Student: Which surface of the target does this binder cover?

Tutor: The target is a Suppressor of fused-like domain-containing protein from Stenotrophomonas. The 82-residue minibinder covers its N-terminal tail, the following helix and an exposed strand with flanking loops. All structures and binding outcomes here come from computation, not measurement.

Student: The target sequence is MSTVTEQHRAVAMHAIKIMGGEGRPKVQAFHDDHRLRSVDILTTSNSPEAGLKSISSIGLSDFALRHSEGHELETRVELCACAEDDTQHWDNVVASTAFAIMRDRAAVWPGCVIPDILQDYFPSTRMPHVYLVLPFSWNDASFPGLEVPPVAINWLQCIAIHESERQLVERIGGDAFDDLLQRHEVDVLDMHRAPVAGAR

The starting binder, our first parent, is MKTKELKFKARVLQDLEFESQTGHNIKVKKFKKGDIIDVIFDVDDETSEEDVREEFSENGNGTATYGDDALYFFKNDLELLR

Co-folded model of the target and the binder:
């Protein structure tokens, strides 16, 4: 098998184990507009709790990502998100974020911003950007990585942020921004939330 | 790592629906309980048919190629036939 297929099965099962949920997981295939790239999106219901859904990408980890200095990183990435069950398009948000990363092949890590993803799906949104964090919504904030030798796969959680928050991340860095989100107990699932205090 | 394809006939054990999307175009593949389908597992060169049957029977952990997409099959989706 291309290690991709075995790797895809391992990614899917790992995500299901961590995210939990009820019923059969849904997996959708997404292709970019030119059908040059694809990613699969797994969704579990009533996870991490009733009324929410959990989403994981499958297949972004097929791509080696490059450090700004040009060398390939040993660590691969998959994306995850949590949304209210009735909030549509978060599967599209995760897929589009994955495609943006695949296109650029640039390394991503907690604190990275992928700009202008959400407006395609939420035209009136005030939070157009995806911000990547260490996953915190599942398993008591423990989303362990997955070893699929010779690579290691880590998950990054997608949350929506305001332009003012993107600018704040640029000024103070991801660690300080994450601390603000935690200190102020920001509800990252609220698509209508105000910017965190300090993002002015 | 070297890989190979293992081909099976499978009985579908419950109604299944798979979506794929390109831009705004959504395609749906459906299988009905009782359907007999051909599935292909891409596996490591060292993996045997018995290995696949045991893993899938116990855990339902499988993907197979069908058309342009890898389809994900979970516990109680398929019975692999001999």
């Amino acid at each position: 098998m291309s290690t991709v297929t075995e790797q895809h099965r391992a990614v899917a099962m790992h995500a299901i184990k961590i995210m939990g949920g009820e019923g059969r997981p849904k997996v959708q295939a997404f292709h970019d507009d030119h059908r040059l790239r694809s990613v699969d999106i797994l969704t579990t219901s009533n996870s991490p709790e009733a009324g929410l859904k959990s989403i994981s990408s499958i297949g972004l980890s097929d791509f080696a990502l490059r450090h700004s200095e040009g060398h390939e990183l040993e660590t691969r990435v998959e994306l995850c998100a949590c949304a209210e069950d009735d909030t549509q398009h978060w599967d599209n948000v995760v897929a589009s974020t994955a495609f943006a990363i695949m296109r650029d092949r640039a390394a991503v890590w907690p604190g990275c911003v992928i700009p202008d993803i959400l407006q395609d799906y939420f035209p009136s949104t005030r939070m157009p950007h995806v911000y990547l964090v260490l996953p915190f919504s599942w398993n008591d904030a423990s989303f362990p990585g997955l070893e699929v030798p010779p690579v290691a796969i880590n998950w990054l959680q997608c949350i929506a942020i305001h332009e003012s928050e993107r600018q704040l991340v640029e000024r103070i860095g991801g660690d300080a921004f994450d601390d603000l989100l935690q200190r102020h107990e920001v509800d990252v699932l609220d698509m209508h939330r105000a910017p965190v205090a300090g993002a002015r | 790592m070297k890989t190979k394809e293992l081909k099976f006939k499978a009985r579908v054990l419950q109604d299944l629906e798979f979506e794929s999307q390109t831009g705004h175009n959504i395609k749906v593949k459906k299988f009905k309980k009782g359907d007999i389908i051909d599935v292909i597992f891409d596996v490591d060169d060292e993996t045997s048919e018995e290995d696949v049957r045991e893993e899938f029977s116990e855990n339902g952990n499988g993907t197979a190629t069908y058309g342009d997409d890898a389809l994900y099959f979970f516990k109680n989706d398929l019975e692999l036939l001999r």

What happens with binder valine 43 to isoleucine and aspartate 44 to phenylalanine?

Tutor: Predicted affinity decreases. Val43 grazes target Glu6 and Arg9, and Asp44 sits near the like-charged Glu6. That repulsion goes, but neither replacement finds a lasting contact, and binder Asn61 loses target Met13.

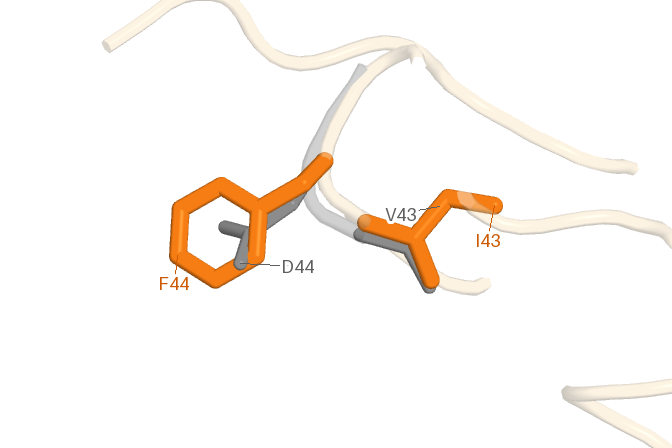
Valine 43 to isoleucine and aspartate 44 to phenylalanine, with the parent overlaid on the variant's pose; old side chains are gray, new ones orange and target residues blue, though none is near enough here. Here and below, any dashes link polar atoms that lie close in one sampled model; the text follows the consensus of the predictions, so the two can differ.

Student: What about glutamine 21 to arginine with phenylalanine 74 to isoleucine?

Tutor: They are predicted to weaken binding greatly. Gln21 pairs its backbone with target Ala29 and His31, while Phe74 lies against target Met13, Ile16, Arg24, Pro25 and Val27. The variant has no reliable placement, so either change could be responsible.

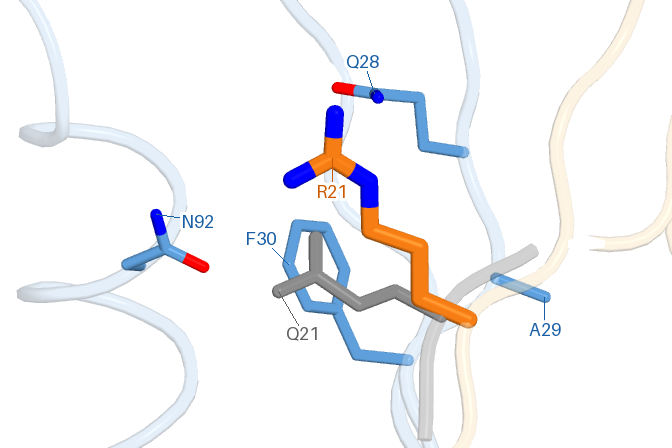
Glutamine 21 to arginine, with target Gln28, Ala29 and Phe30.

Student: And valine 43 to isoleucine with phenylalanine 74 to arginine?

Tutor: Predicted affinity falls sharply, and the binder's position becomes uncertain. Ile43 also appears in the milder first variant, so suspicion falls on putting a charge into Phe74's largely nonpolar patch, beside target Arg24.

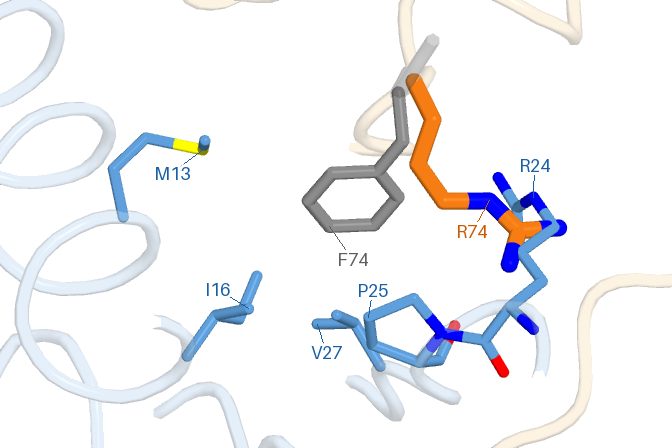
Phenylalanine 74 to arginine, overlaid on the parent's pose, with target Met13, Ile16, Arg24, Pro25 and Val27.

Student: Aspartate 42 to tyrosine, asparagine 61 to tyrosine and tyrosine 72 to leucine?

Tutor: A large decrease in affinity is predicted. Tyr72 fills a pocket of target His8, Ala12, Val27, Asp40 and Ile58, hydrogen-bonding to Asp40. Leucine keeps only Val27 and a backbone bond to target Arg24, probably the main cost. Position 42 also loses target Met1, while Tyr61 retains target Arg9 and Met13.

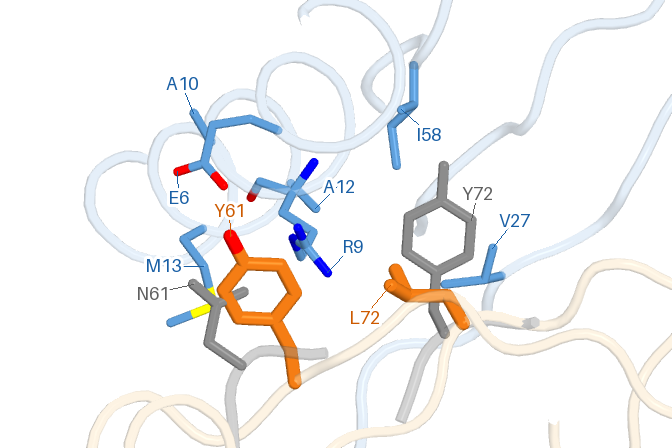
Tyrosine 72 to leucine and asparagine 61 to tyrosine, with target Arg9, Ala12, Met13, Val27 and Ile58.

Student: How do serine 20 to isoleucine and glycine 23 to asparagine fare?

Tutor: Predicted binding is much weaker, with no dependable arrangement. Ser20 only brushes target Ala29, and Gly23 target His31 and Asp33, so these contacts don't explain it.

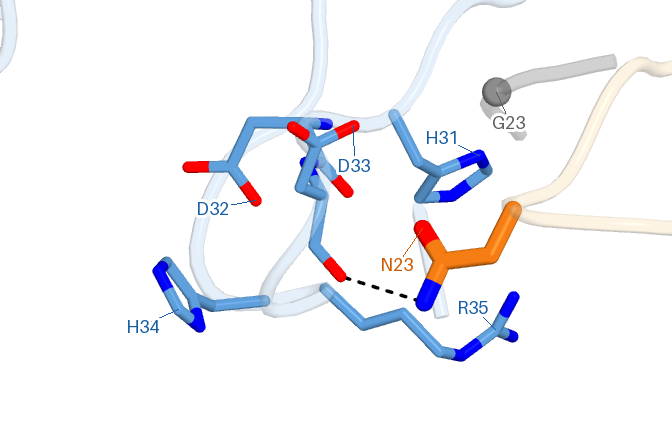
Glycine 23 to asparagine, with target His31, Asp33 and Arg35.

Student: Glutamate 19 to arginine and phenylalanine 73 to leucine?

Tutor: This pair is predicted to weaken binding substantially. Glu19's salt bridge to target Lys26 becomes a like-charge encounter, though its backbone bond to target Ala29 survives. Position 73 loses a faint touch on target Arg24, and binder Phe74 leaves target Met13.

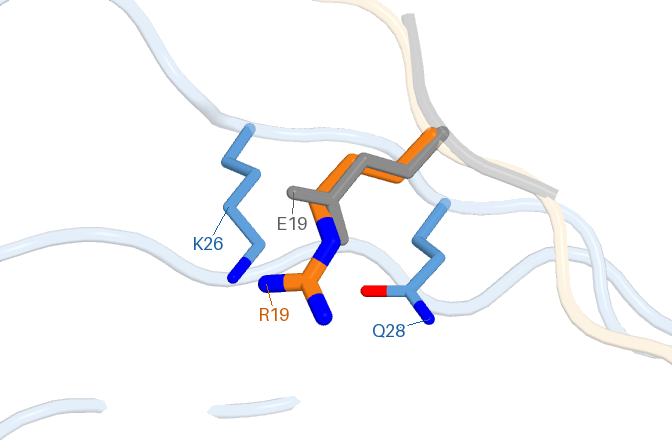
Glutamate 19 to arginine, with target Lys26 and Gln28.

Student: Take glutamate 19 to leucine, glycine 23 to aspartate and aspartate 68 to asparagine.

Tutor: Predicted affinity drops steeply, and the complex is unresolved. Leucine cannot form the salt bridge, Asp23 might repel target Asp33, and Asn68 removes a negative charge near target Arg35. None is isolated.

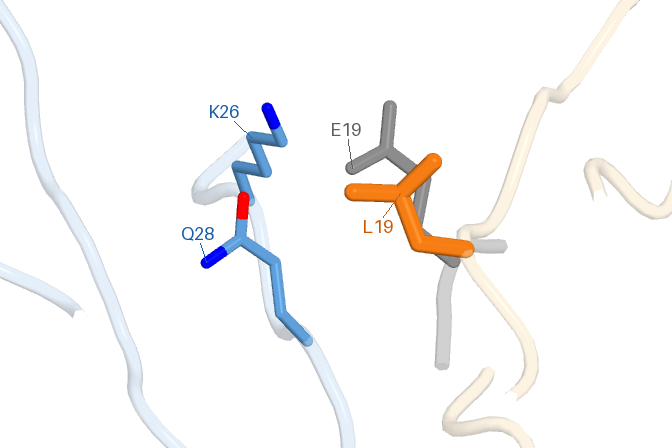
Glutamate 19 to leucine, overlaid on the parent's pose, with target Lys26 and Gln28.

Student: Methionine 1 to lysine, phenylalanine 18 to valine and glutamate 19 to alanine?

Tutor: Binding is predicted to weaken severely, without a trustworthy structure. Met1 has no stable target partner and Phe18 just skims target Arg24. Beyond removing Glu19's salt bridge, shrinking two strand residues might unsettle the binder itself.

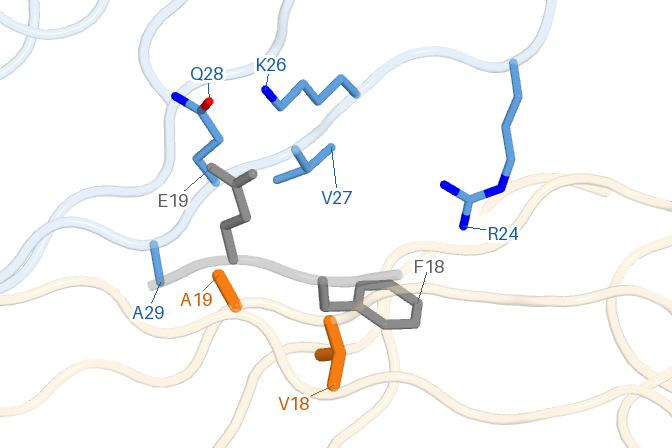
Glutamate 19 to alanine and phenylalanine 18 to valine, overlaid on the parent's pose, with target Arg24, Lys26 and Ala29.

Student: What of aspartate 68 to tyrosine, aspartate 69 to threonine and aspartate 77 to phenylalanine?

Tutor: Predicted affinity decreases greatly, and no clear placement emerges. In the parent, Asp68 lies near target Arg35, Asp69 hydrogen-bonds to target His31, and Asp77 forms a salt bridge with target Arg24. Removing these acids plausibly spoils the charge match.

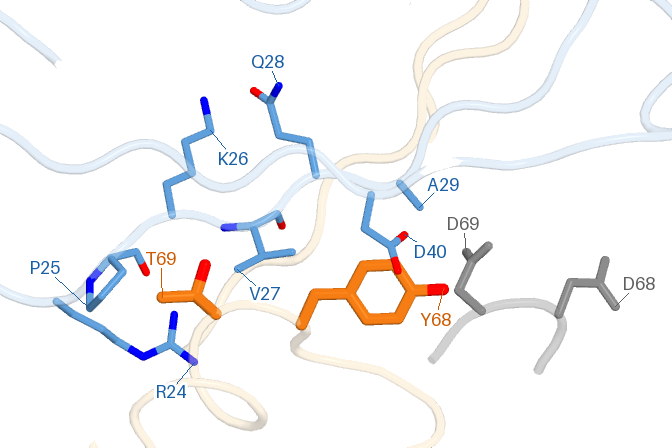
Aspartate 68 to tyrosine and aspartate 69 to threonine, overlaid on the parent's pose, with target Val27, Ala29 and Asp40.

Student: Threonine 3 to phenylalanine, phenylalanine 18 to lysine and asparagine 61 to glutamate?

Tutor: The predicted loss of affinity is large, and the pose is doubtful. Thr3 touches target Ser2, Phe18 is close to target Arg24, and Asn61 rests on target Arg9 and Met13. Lysine might be unwelcome beside Arg24, or glutamate against Met13.

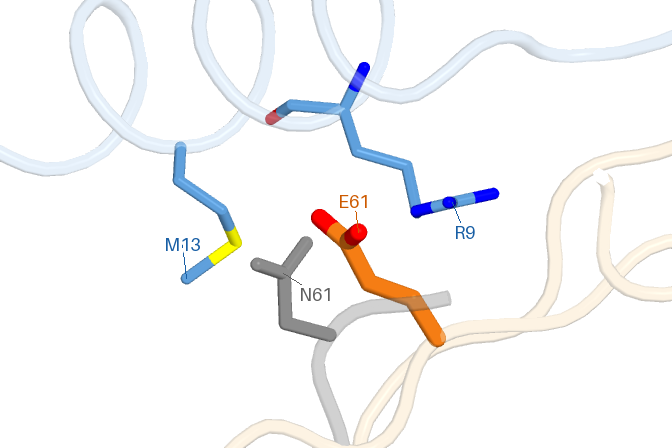
Asparagine 61 to glutamate, with target Arg9 and Met13.

Student: Suppose we swap rings: tyrosine 72 to phenylalanine and phenylalanine 73 to tyrosine.

Tutor: That is predicted to weaken binding. The binder shifts, Phe72 disengages, and Tyr73 takes over the pocket and the hydrogen bond to target Asp40. This suggests the pocket favors a ring bearing a hydroxyl, but that supplying it from the neighboring position carries a cost.

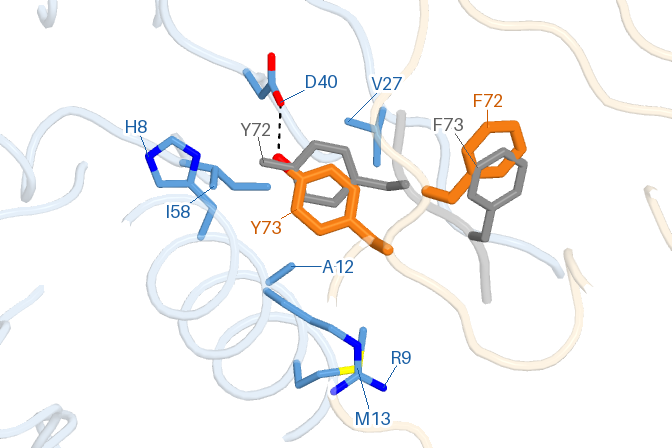
Tyrosine 72 to phenylalanine and phenylalanine 73 to tyrosine, with target His8, Ala12, Val27, Asp40 and Ile58.

Student: Aspartate 42 to glutamate with aspartate 77 to alanine?

Tutor: Predicted affinity is far lower, with no convincing complex. Position 42, which touches target Met1, keeps its charge, whereas alanine cannot bridge to target Arg24. That makes position 77 the likelier cause.

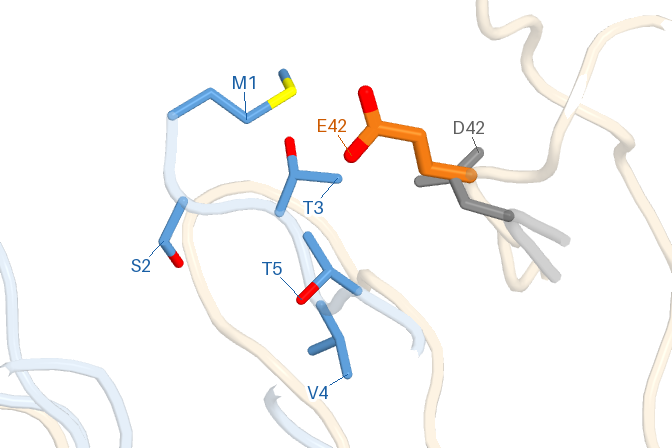
Aspartate 42 to glutamate, with target Met1, Val4 and Thr5.

Student: Methionine 1 to arginine, glutamine 21 to histidine and asparagine 61 to isoleucine?

Tutor: These are predicted to strengthen binding, so this variant becomes the parent. Arg1 gains a salt bridge to target Glu6. His21 keeps the strand pairing and adds a hydrogen bond to target Gln28. Ile61 adds target Ala12 to Arg9 and Met13, plausibly suiting that nonpolar helix face, although binder Tyr72 gives up Ala12 and Phe74 gives up Met13. No mutation earns sole credit.

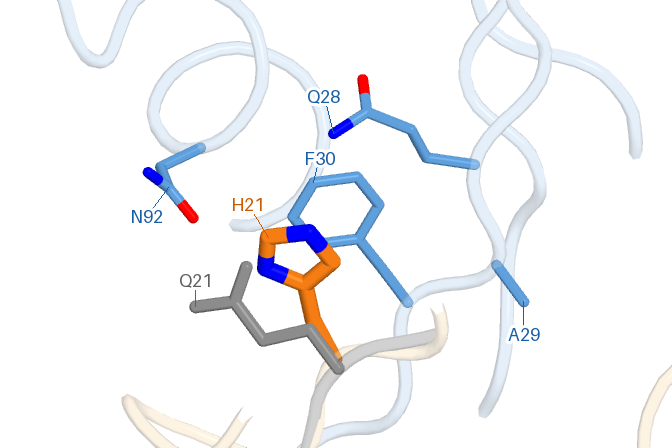
Glutamine 21 to histidine, with target Gln28, Ala29 and Phe30.

Student: On that parent, aspartate 42 to glutamate and asparagine 59 to glycine?

Tutor: Predicted affinity increases, and both are carried forward. The longer Glu42 reaches target Thr5 while keeping the parent's backbone hydrogen bond to target Arg9. Gly59 largely releases target Met13, but may ease its loop's turn. Glu42's acceptability here strengthens the earlier suspicion of Ala77.

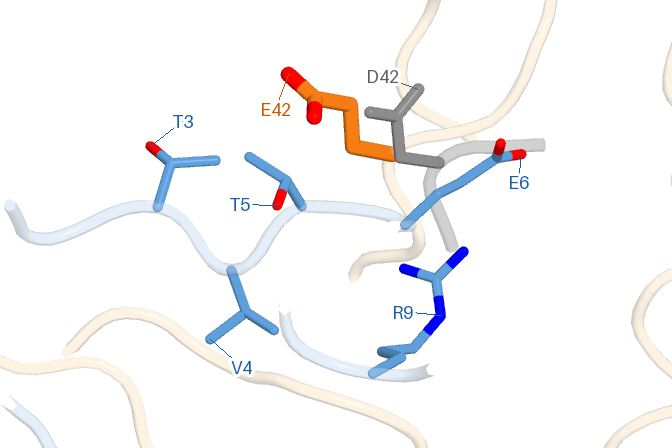
Aspartate 42 to glutamate, with target Thr5, Glu6 and Arg9.

Student: Leucine 16 to isoleucine, glutamate 19 to arginine and phenylalanine 74 to aspartate?

Tutor: Affinity is predicted to decrease. Ile16 loosens against target Arg24, and Arg19 forfeits the salt bridge to target Lys26 and a hydrogen bond to target Gln28. Asp74 abandons target Ile16 and Pro25 and hardly reaches Arg24. Each could contribute.

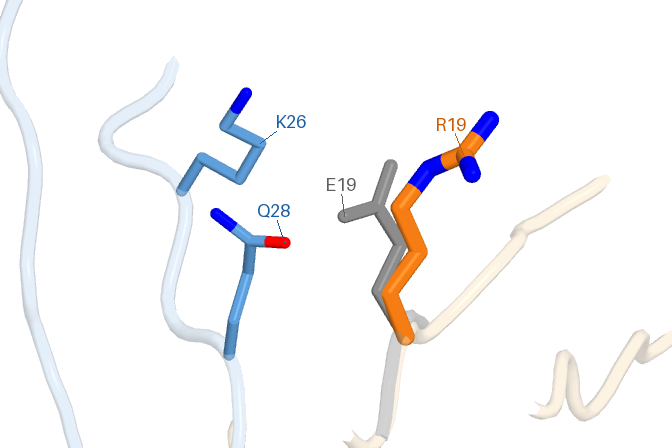
Glutamate 19 to arginine, with target Lys26 and Gln28.

Student: Glycine 23 to tyrosine and valine 43 to lysine?

Tutor: Predicted affinity is essentially unchanged, so the parent stays. Tyr23 pairs its backbone with target His31 and leans on target Asp33, and Lys43 bridges to target Glu6. Binder Glu42 loses target Thr5 and Arg9, perhaps offsetting these gains.

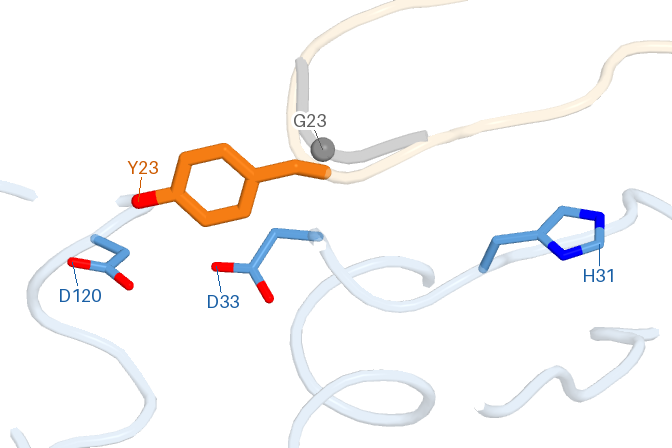
Glycine 23 to tyrosine, with target His31, Asp33 and Asp120.

Student: Glutamate 19 to glutamine, threonine 22 to glutamine and aspartate 44 to histidine?

Tutor: Predicted binding holds about level, and none is kept. Gln19 loses the salt bridge but keeps its backbone pairing. Gln22 retains target Arg35 and adds contact with target His31 and a hydrogen bond to target Asp33's backbone. His44 removes the like charge near target Glu6. The salt bridge thus seems dispensable, at least with these companions.

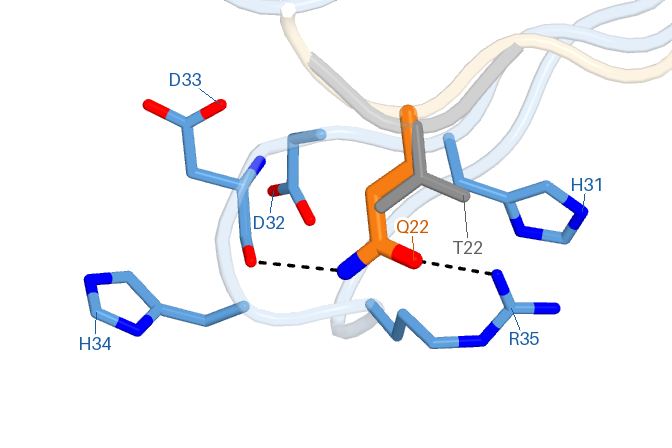
Threonine 22 to glutamine, with target His31, Asp33 and Arg35.

Student: Phenylalanine 31 to leucine and threonine 63 to serine?

Tutor: They are predicted to strengthen binding, and both are kept. Binder position 31 stays off the interface, Ser63 touches target Val4 as threonine does, and binder Ala70 loses Val4. The contacts don't explain this gain.

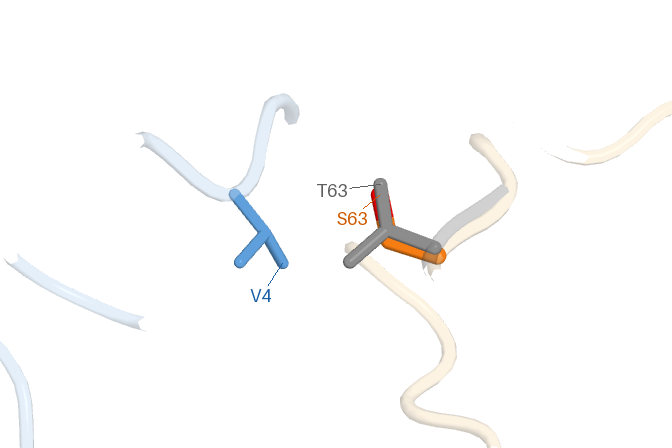
Threonine 63 to serine, with target Val4.

Student: Which design is best overall?

Tutor: That last variant, with a confidently modelled interface and much higher predicted affinity than the start. It carries Arg1, His21, Leu31, Glu42, Gly59, Ile61 and Ser63, although Arg1's salt bridge does not persist.

Its sequence is RKTKELKFKARVLQDLEFESHTGHNIKVKKLKKGDIIDVIFEVDDETSEEDVREEFSEGGIGSATYGDDALYFFKNDLELLR

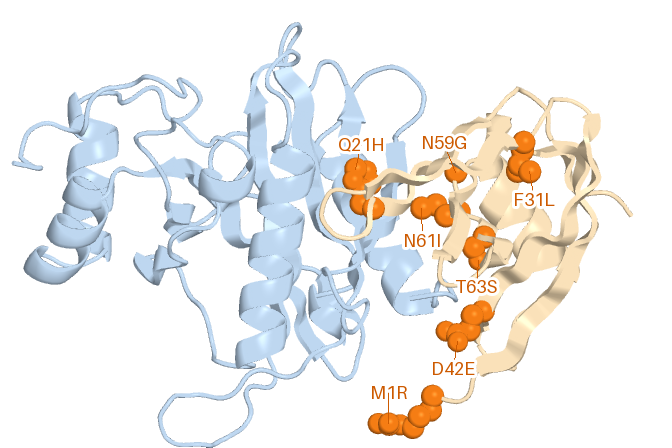
The final complex, with the target pale blue, the binder pale orange and side chains differing from the start as orange spheres.

Student: So what does this target want from a binder?

Tutor: The predictions favor a strand whose positions 19, 21 and 23 pair their backbones with target Ala29 and His31, with histidine at 21 also bonding to target Gln28. They favor binder Tyr72 in the pocket, its hydroxyl meeting target Asp40, and Phe74 over target Ile16 and Pro25. Against the target's helix, nonpolar Ile61 and the longer acid Glu42 fit well.

Binder acids at 68, 69 and 77 suit target Arg35, His31 and Arg24 respectively, and position 19 appears to accept glutamate or glutamine. Since mutations always come in groups, these preferences are inferences. The predictions argue against moving or shrinking the pocket tyrosine, replacing Phe74, removing Asp77, or placing arginine opposite target Lys26.